Side-chain replacements in a minibinder against Oceanobacillus MutT

The target is the mutator MutT protein from Oceanobacillus.

Target sequence: MNINYHFWNFVVIVDSHNNILLLERNKGDLDGYVPPGGKVEFPETFEESAKREVYEETGLILDQLELVSISGYINEQKREQFVYLDYFSNDFSGEVIKAGTEGRCLWHPVDRLDELLIHPDIKVRIQHILAKDSFEYQIYWNERKNKPSERRLTVNHRQ

Starting binder: SGERVTDETVQEELVDQFMRRLRKFLERVKANGGSYQSPSDDPDAIKVTPDMTAEQIAKKMYKKFKSLFEGMGMPQNVDEVWEKARKRVREEFG

Structure prediction before any mutation:
């Protein structure tokens, strides 16, 4: 059996002024934005990996992490699944570095995300993480058509 | 619930995001006499000359836009999005 699982973390960090920390990708003419994160490396726990990636990419030391959701991509034809551990934190120390290994760091108001080029699938996750929703967001990839075949978003709203 | 995210709605938003940025870029090029040179050393750095059409400029910009998704680890059918964007470019600027 050759099923390949890849574990990644995805960390939404908000400061006391209601700004989200984003990494600026593709220097120069057109830039896109993504929260910090990266691959889980053996033998780290998921929490250890998220703290390491945030420190490496931003300089921040996260004191608390909340695991909010699981997101991912499923490619049945390649027998491959990407699993993202979606974290939230507003409890950290240190100062953000000017530019990290994954791009320039930017604090941006959470209520002005539409100003930035953020992939719609990433923005959906950011918004539900900020709302503290219990959710799962999965995208099935059709390898033969080179496109998504289905998106499944399950949100459990508090009563 | 209003939690439906379809491939069509994602593609429409990507085309809209691309078109908004293309319009601003074309206005900037026009304000600069029809020319633009990216400060980037990237092999895909955008260079615009006054003889280029809006569609030729859009194609160069879409190549950069496409690379954003690759760098974000988000697979997408870039051919379908580009064909939709190209059609709107021809309708709006052709």
């Amino acid at each position: 059996m050759n099923i390949n699982y890849h574990f990644w973390n995805f960390v939404v960090i908000v400061d006391s002024h209601n700004n989200i920390l984003l990494l600026e990708r593709n220097k120069g003419d057109l830039d896109g934005y993504v929260p910090p994160g990266g691959k889980v490396e053996f033998p780290e726990t998921f929490e250890e990996s998220a703290k390491r990636e945030v420190y490496e990419e931003t300089g921040l030391i996260l004191d608390q992490l909340e695991l909010v959701s699981i997101s991912g991509y499923i490619n049945e034809q390649k027998r491959e699944q990407f699993v993202y551990l979606d974290y939230f934190s507003n409890d950290f120390s240190g100062e953000v570095i000017k530019a990290g290994t994954e791009g320039r760091c930017l604090w941006h108001p959470v209520d002005r995300l539409d100003e930035l080029l953020i992939h719609p699938d990433i923005k959906v996750r950011i918004q539900h993480i900020l709302a503290k929703d219990s959710f799962e967001y999965q995208i099935y990839w059709n390898e033969r058509k080179n496109k998504p075949s289905e998106r499944r978003l399950t949100v459990n709203h508090r009563q | 619930s209003g939690e439906r995210v379809t491939d069509e709605t994602v593609q429409e938003e990507l085309v809209d995001q691309f078109m908004r940025r293309l319009r601003k870029f074309l206005e900037r090029v026009k304000a600069n006499g029809g020319s633009y040179q990216s400060p980037s050393d990237d092999p895909d750095a955008i260079k615009v000359t006054p003889d280029m059409t809006a569609e030729q400029i859009a194609k160069k910009m879409y190549k950069k836009f496409k690379s954003l998704f690759e760098g974000m680890g988000m697979p997408q059918n870039v051919d379908e999005v580009w064909e939709k964007a190209r059609k709107r470019v021809r309708e709006e600027f052709g």

Every structure and binding effect described here is computed, not measured.

Trial 1. When introduced into the starting binder, our initial reference, P75S has no clear effect on predicted binding. The proline sits in a binder loop and rests against the aromatic rings of target Y73 and W141. Serine gives up both and only grazes target H119, while binder V5 picks up target Y137. Either the proline contributes little or the new contact offsets its loss. The reference stays unchanged.

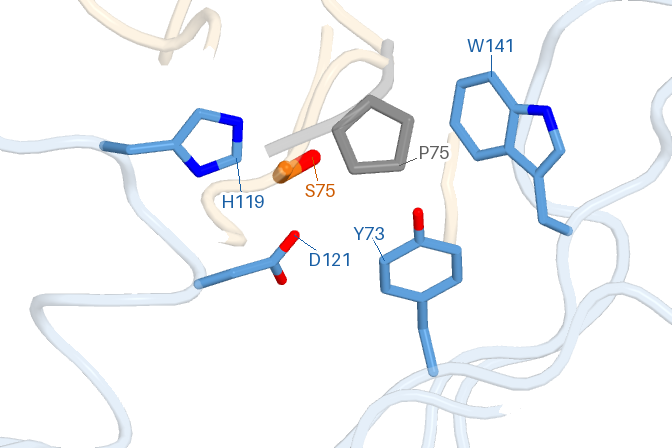
P75S near target Y73, H119 and W141, with the old side chain in gray, the new one in orange and target residues in blue. Dashes in these pictures mark polar contacts in a single prediction; a bond that most other predictions lack is treated as absent in the text.

Trial 2. The I46T/L68H variant underperforms the reference in predicted binding. Binder L68, on helix 2, nestles among target R25, N26, L30, D31, G32 and L117. Histidine hydrogen bonds to N26 but loses L30, D31 and L117. At binder loop position 46, threonine still hydrogen bonds to target D29 but lacks the packing of isoleucine. Lost nonpolar contact is a plausible cause, although neither replacement can be blamed alone. Both are dropped.

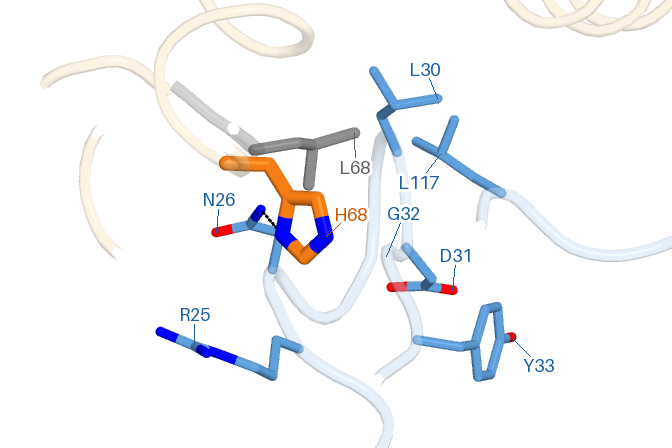
L68H among target R25, N26, L30, D31, G32 and L117.

Trial 3. The R21L variant is predicted to bind the target about as well as the reference. From helix 1, arginine and leucine both lie against target L30 and L117, suggesting that these leucines need only a stretch of hydrocarbon beside them. Elsewhere, binder F65 loses target L30, and binder E13 approaches the like-charged target D114. The replacement is not kept.

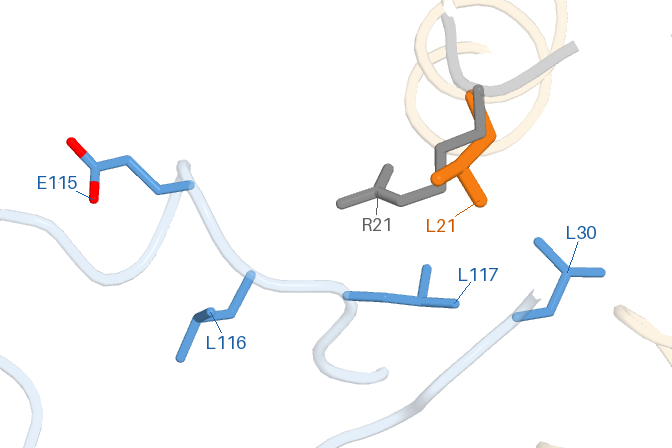
R21L beside target L30 and L117.

Trial 4. Relative to the reference, E80L is expected to bind much the same. The glutamate on helix 3 lies along target K147 and forms a salt bridge with it, whereas leucine makes no lasting contact. Exposed salt bridges often add little because water competes for both charges, which may apply here. The reference keeps E80.

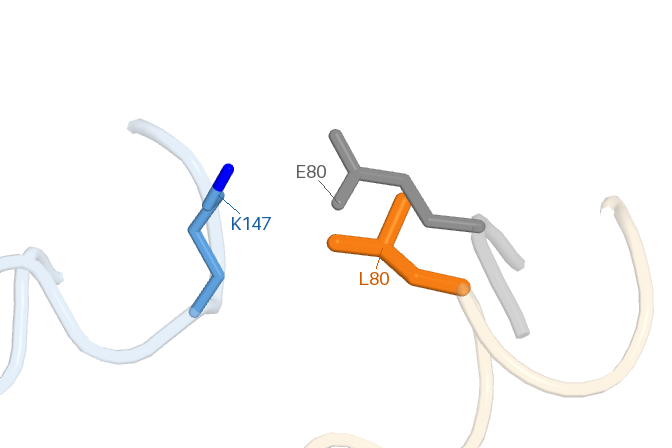
E80L with target K147.

Trial 5. Introducing F65Y is predicted to impair binding. Either ring on helix 2 meets target L30 and L117, but tyrosine brings a hydroxyl that may be poorly accommodated beside these leucines. Binder S38 also loses its hydrogen bond to target D29, and binder I46 its packing there. New contacts from binder E3 to target H128 and L153 apparently do not compensate, and F65 stays.

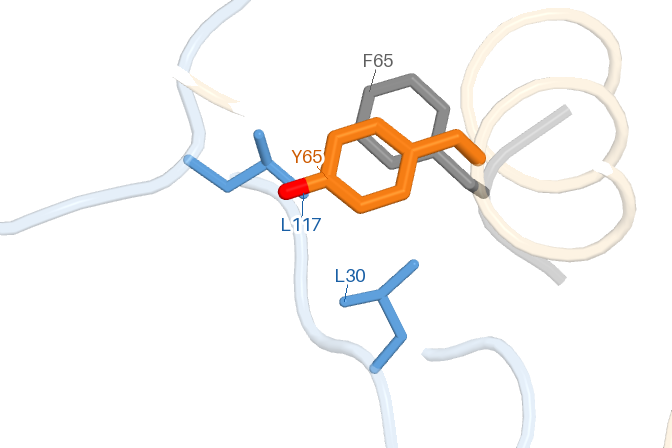
F65Y beside target L30 and L117.

Trial 6. In modelled binding, the R21E/M61L variant outperforms the reference. The partners are unchanged: binder position 21 touches target L30 and L117, and position 61, on helix 2, touches L30. Leucine is less flexible than methionine and may settle against L30 at lower cost, while glutamate reverses the charge at position 21. The contacts do not explain the gain, and neither replacement is tested alone. This variant becomes the reference.

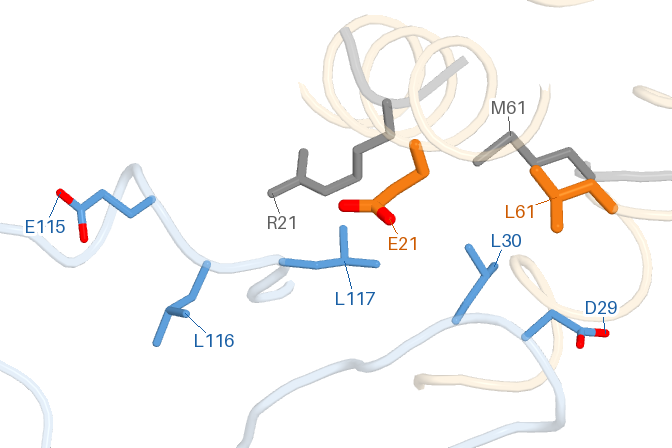
R21E and M61L near target D29, L30 and L117.

Trial 7. The G71D variant is computed to bind about as well as the new reference. Glycine on helix 2 only skims target W8 and R25, while aspartate forms a salt bridge with target K27. Nearby, the backbone of binder G73 loses a hydrogen bond to target Y84, so one polar interaction may simply be traded for another. G71D is set aside.

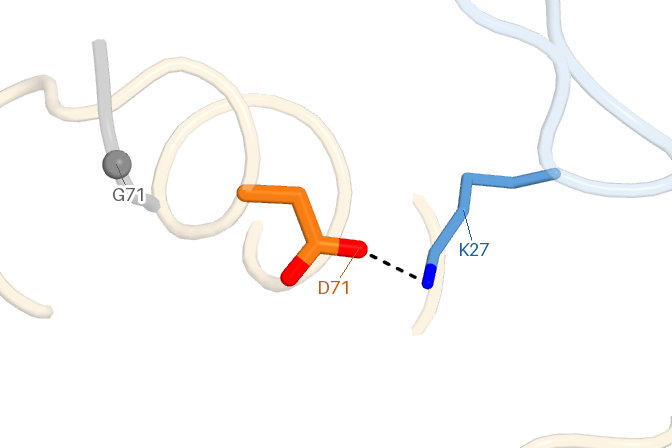
G71D with target K27, the old binder superimposed on the new pose.

Trial 8. Relative to the reference, K64Q is predicted to bind better. In the reference, this helix 2 lysine hardly engages the target stretch from K27 to L30. Glutamine fits along all of it and hydrogen bonds to target D29, including its backbone. An amide can both donate and accept hydrogen bonds, which probably suits this turn. Binder D7 also gains a salt bridge to target K147, and binder R20 a hydrogen bond to the backbone of target D114. K64Q joins the reference.

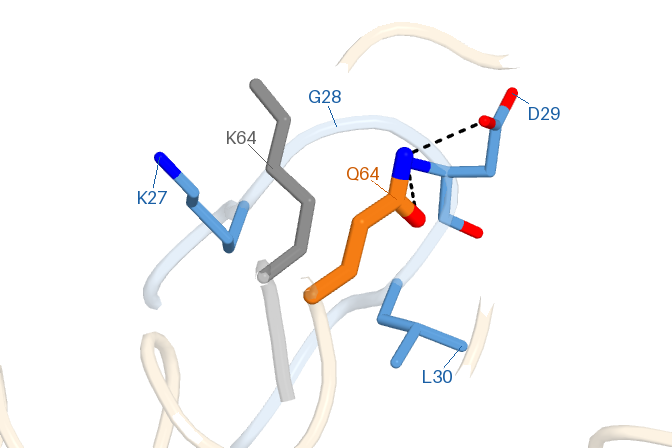
K64Q alongside target K27, G28, D29 and L30.

Trial 9. Placed in this binder, F69T leaves predicted binding essentially unchanged. The helix 2 phenylalanine covers target I118 and H119, while the smaller threonine scarcely reaches H119. Neighbors may make up the difference, since binder M72 now meets H119 and binder L68 adds target L30 and D31. The reference retains F69.

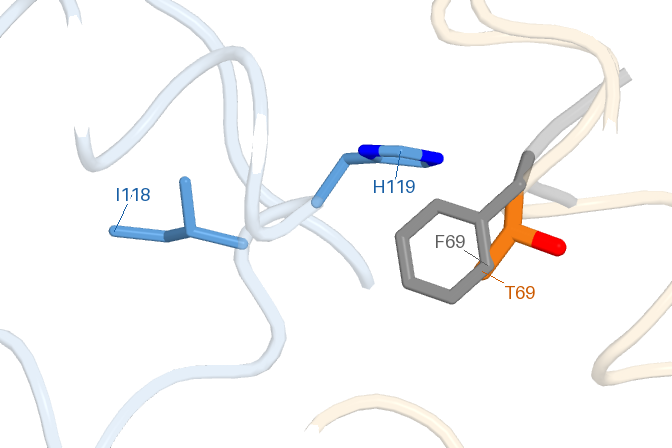
F69T near target I118 and H119.

Trial 10. The M74E variant's predicted binding parallels that of the reference. This loop methionine lies against target Y73, H119, D121 and I122. Glutamate contacts target Y73, Y84 and I122, hydrogen bonds to Y73 and pairs with the positive charge of target R125. These polar interactions may only repay the cost of taking a carboxylate out of water. M74E is not carried forward.

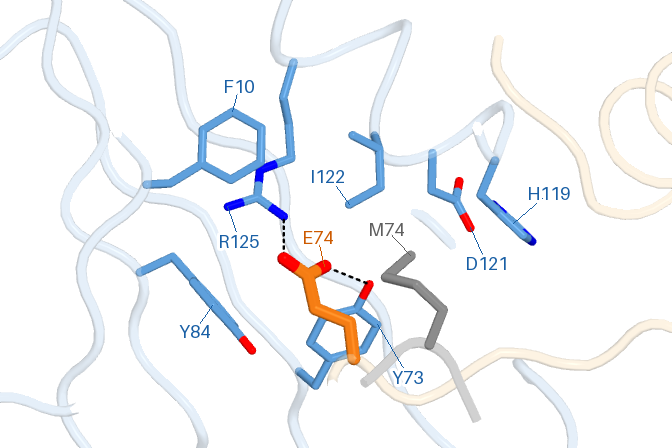
M74E among target Y73, Y84, H119, I122 and R125.

Trial 11. The R20K variant is expected to bind the target about equally well. Arginine on helix 1 donates a hydrogen bond to the backbone of target D114, which the shorter lysine only brushes. That bond therefore seems to carry little weight. The reference is unchanged.

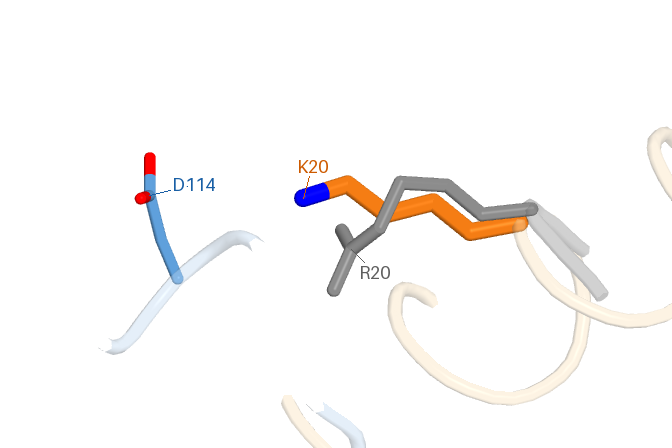
R20K with target D114.

Trial 12. Compared with the reference, D42G is modelled to bind about the same. The loop aspartate forms a salt bridge with target K27 and a hydrogen bond to the backbone of target G28. Glycine makes neither, and binder S40 and D44 also lose their packing on these target residues. The contacts do not explain why so much can go at no apparent cost. D42 stays.

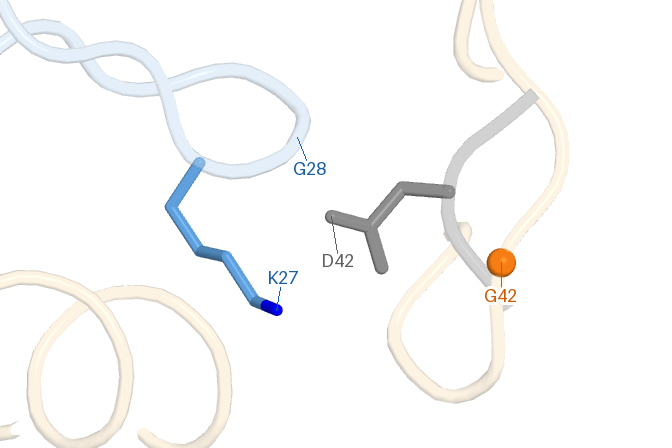
D42G near target K27 and G28.

Trial 13. When introduced into this binder, V78Y improves predicted binding. Valine on helix 3 has no persistent target contact, and tyrosine only just reaches target H119. Elsewhere, binder D7 gains packing against target R151, while binder Q76 loses H119. These small shifts do not account for the result, though the larger ring might steady the binder's own fold. V78Y enters the reference.

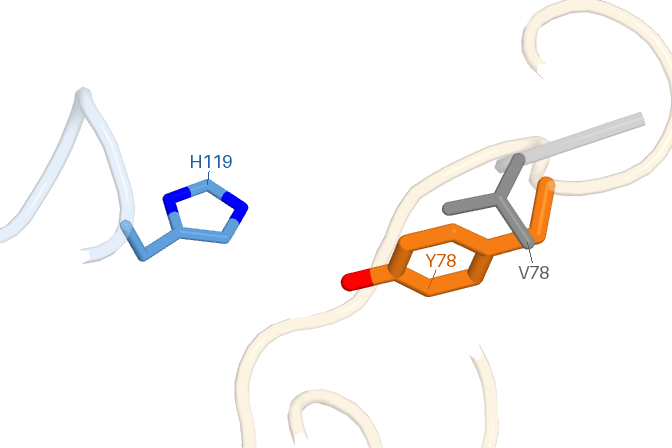
V78Y with target H119.

Trial 14. The E13D/P75K variant matches the reference in computed binding. Aspartate on helix 1 preserves the contact with target P120 and the salt bridge with target K123. The loop lysine still lies against target Y73 and W141 and adds a backbone hydrogen bond to Y73, but binder D7, N77 and E80 lose interactions around target K145 and K147. Gains and losses may cancel, and the pair is not kept.

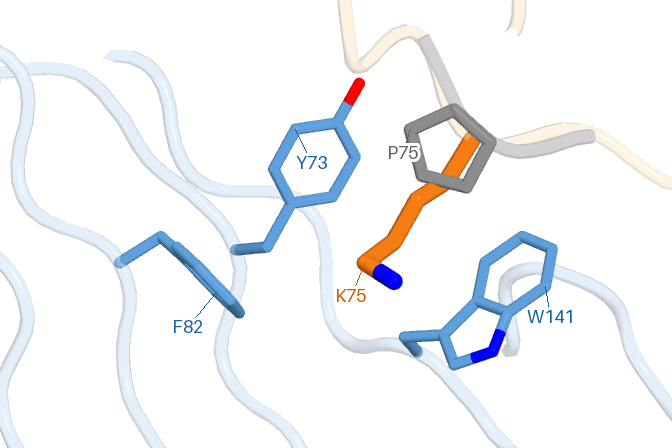
P75K near target Y73, F82 and W141.

Trial 15. The variant with E13D alone is predicted to bind about as well as the reference. The shorter acid keeps target P120 and K123 as partners and no longer sits close to the negative target D114. Any repulsion there thus appears minor. The reference keeps E13.

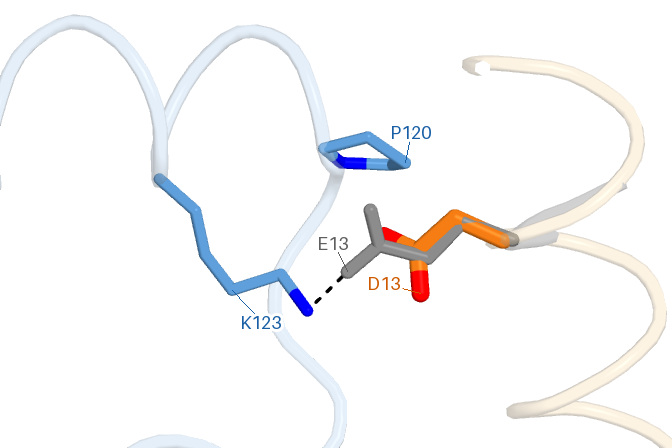
E13D beside target P120 and K123.

The best design of the series is the variant from trial 13, carrying R21E, M61L, K64Q and V78Y. It is predicted to bind far better than the starting binder, and its interface is modelled with confidence.

Final binder: SGERVTDETVQEELVDQFMRELRKFLERVKANGGSYQSPSDDPDAIKVTPDMTAEQIAKKLYKQFKSLFEGMGMPQNYDEVWEKARKRVREEFG

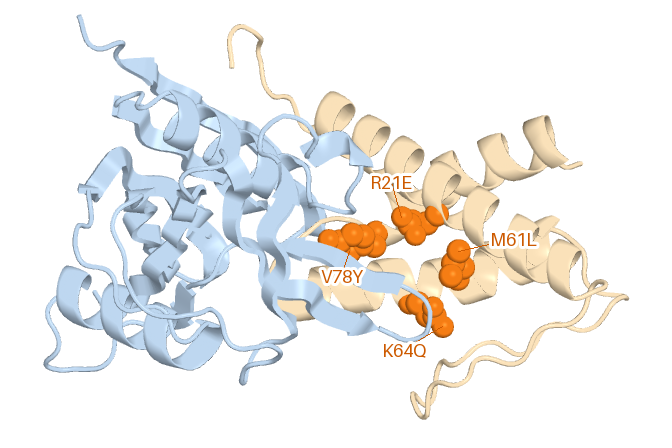
The whole final complex, with the target in pale blue, the binder in pale orange and side chains that differ from the start as orange spheres.

The predictions favor a binder that covers target L30 and L117 with nonpolar side chains from helix 2, namely L61, F65 and L68, and offers hydrogen bonds to the adjacent target D29. For that polar role, glutamine is preferred to lysine at binder position 64, alongside binder Y36 and S38. Glutamate at 21 and leucine at 61 are favored as a pair, and tyrosine is favored over valine at 78 for reasons the contacts leave open.

Other binder positions look more tolerant. Either acid at 13 serves target K123, and the replacements tried at 20, 42, 69, 71, 74, 75 and 80 make little predicted difference, even when they add or remove a salt bridge. What the predictions disfavor is added polarity against the target's two leucines, as with tyrosine at binder position 65, or histidine at 68 combined with threonine at 46.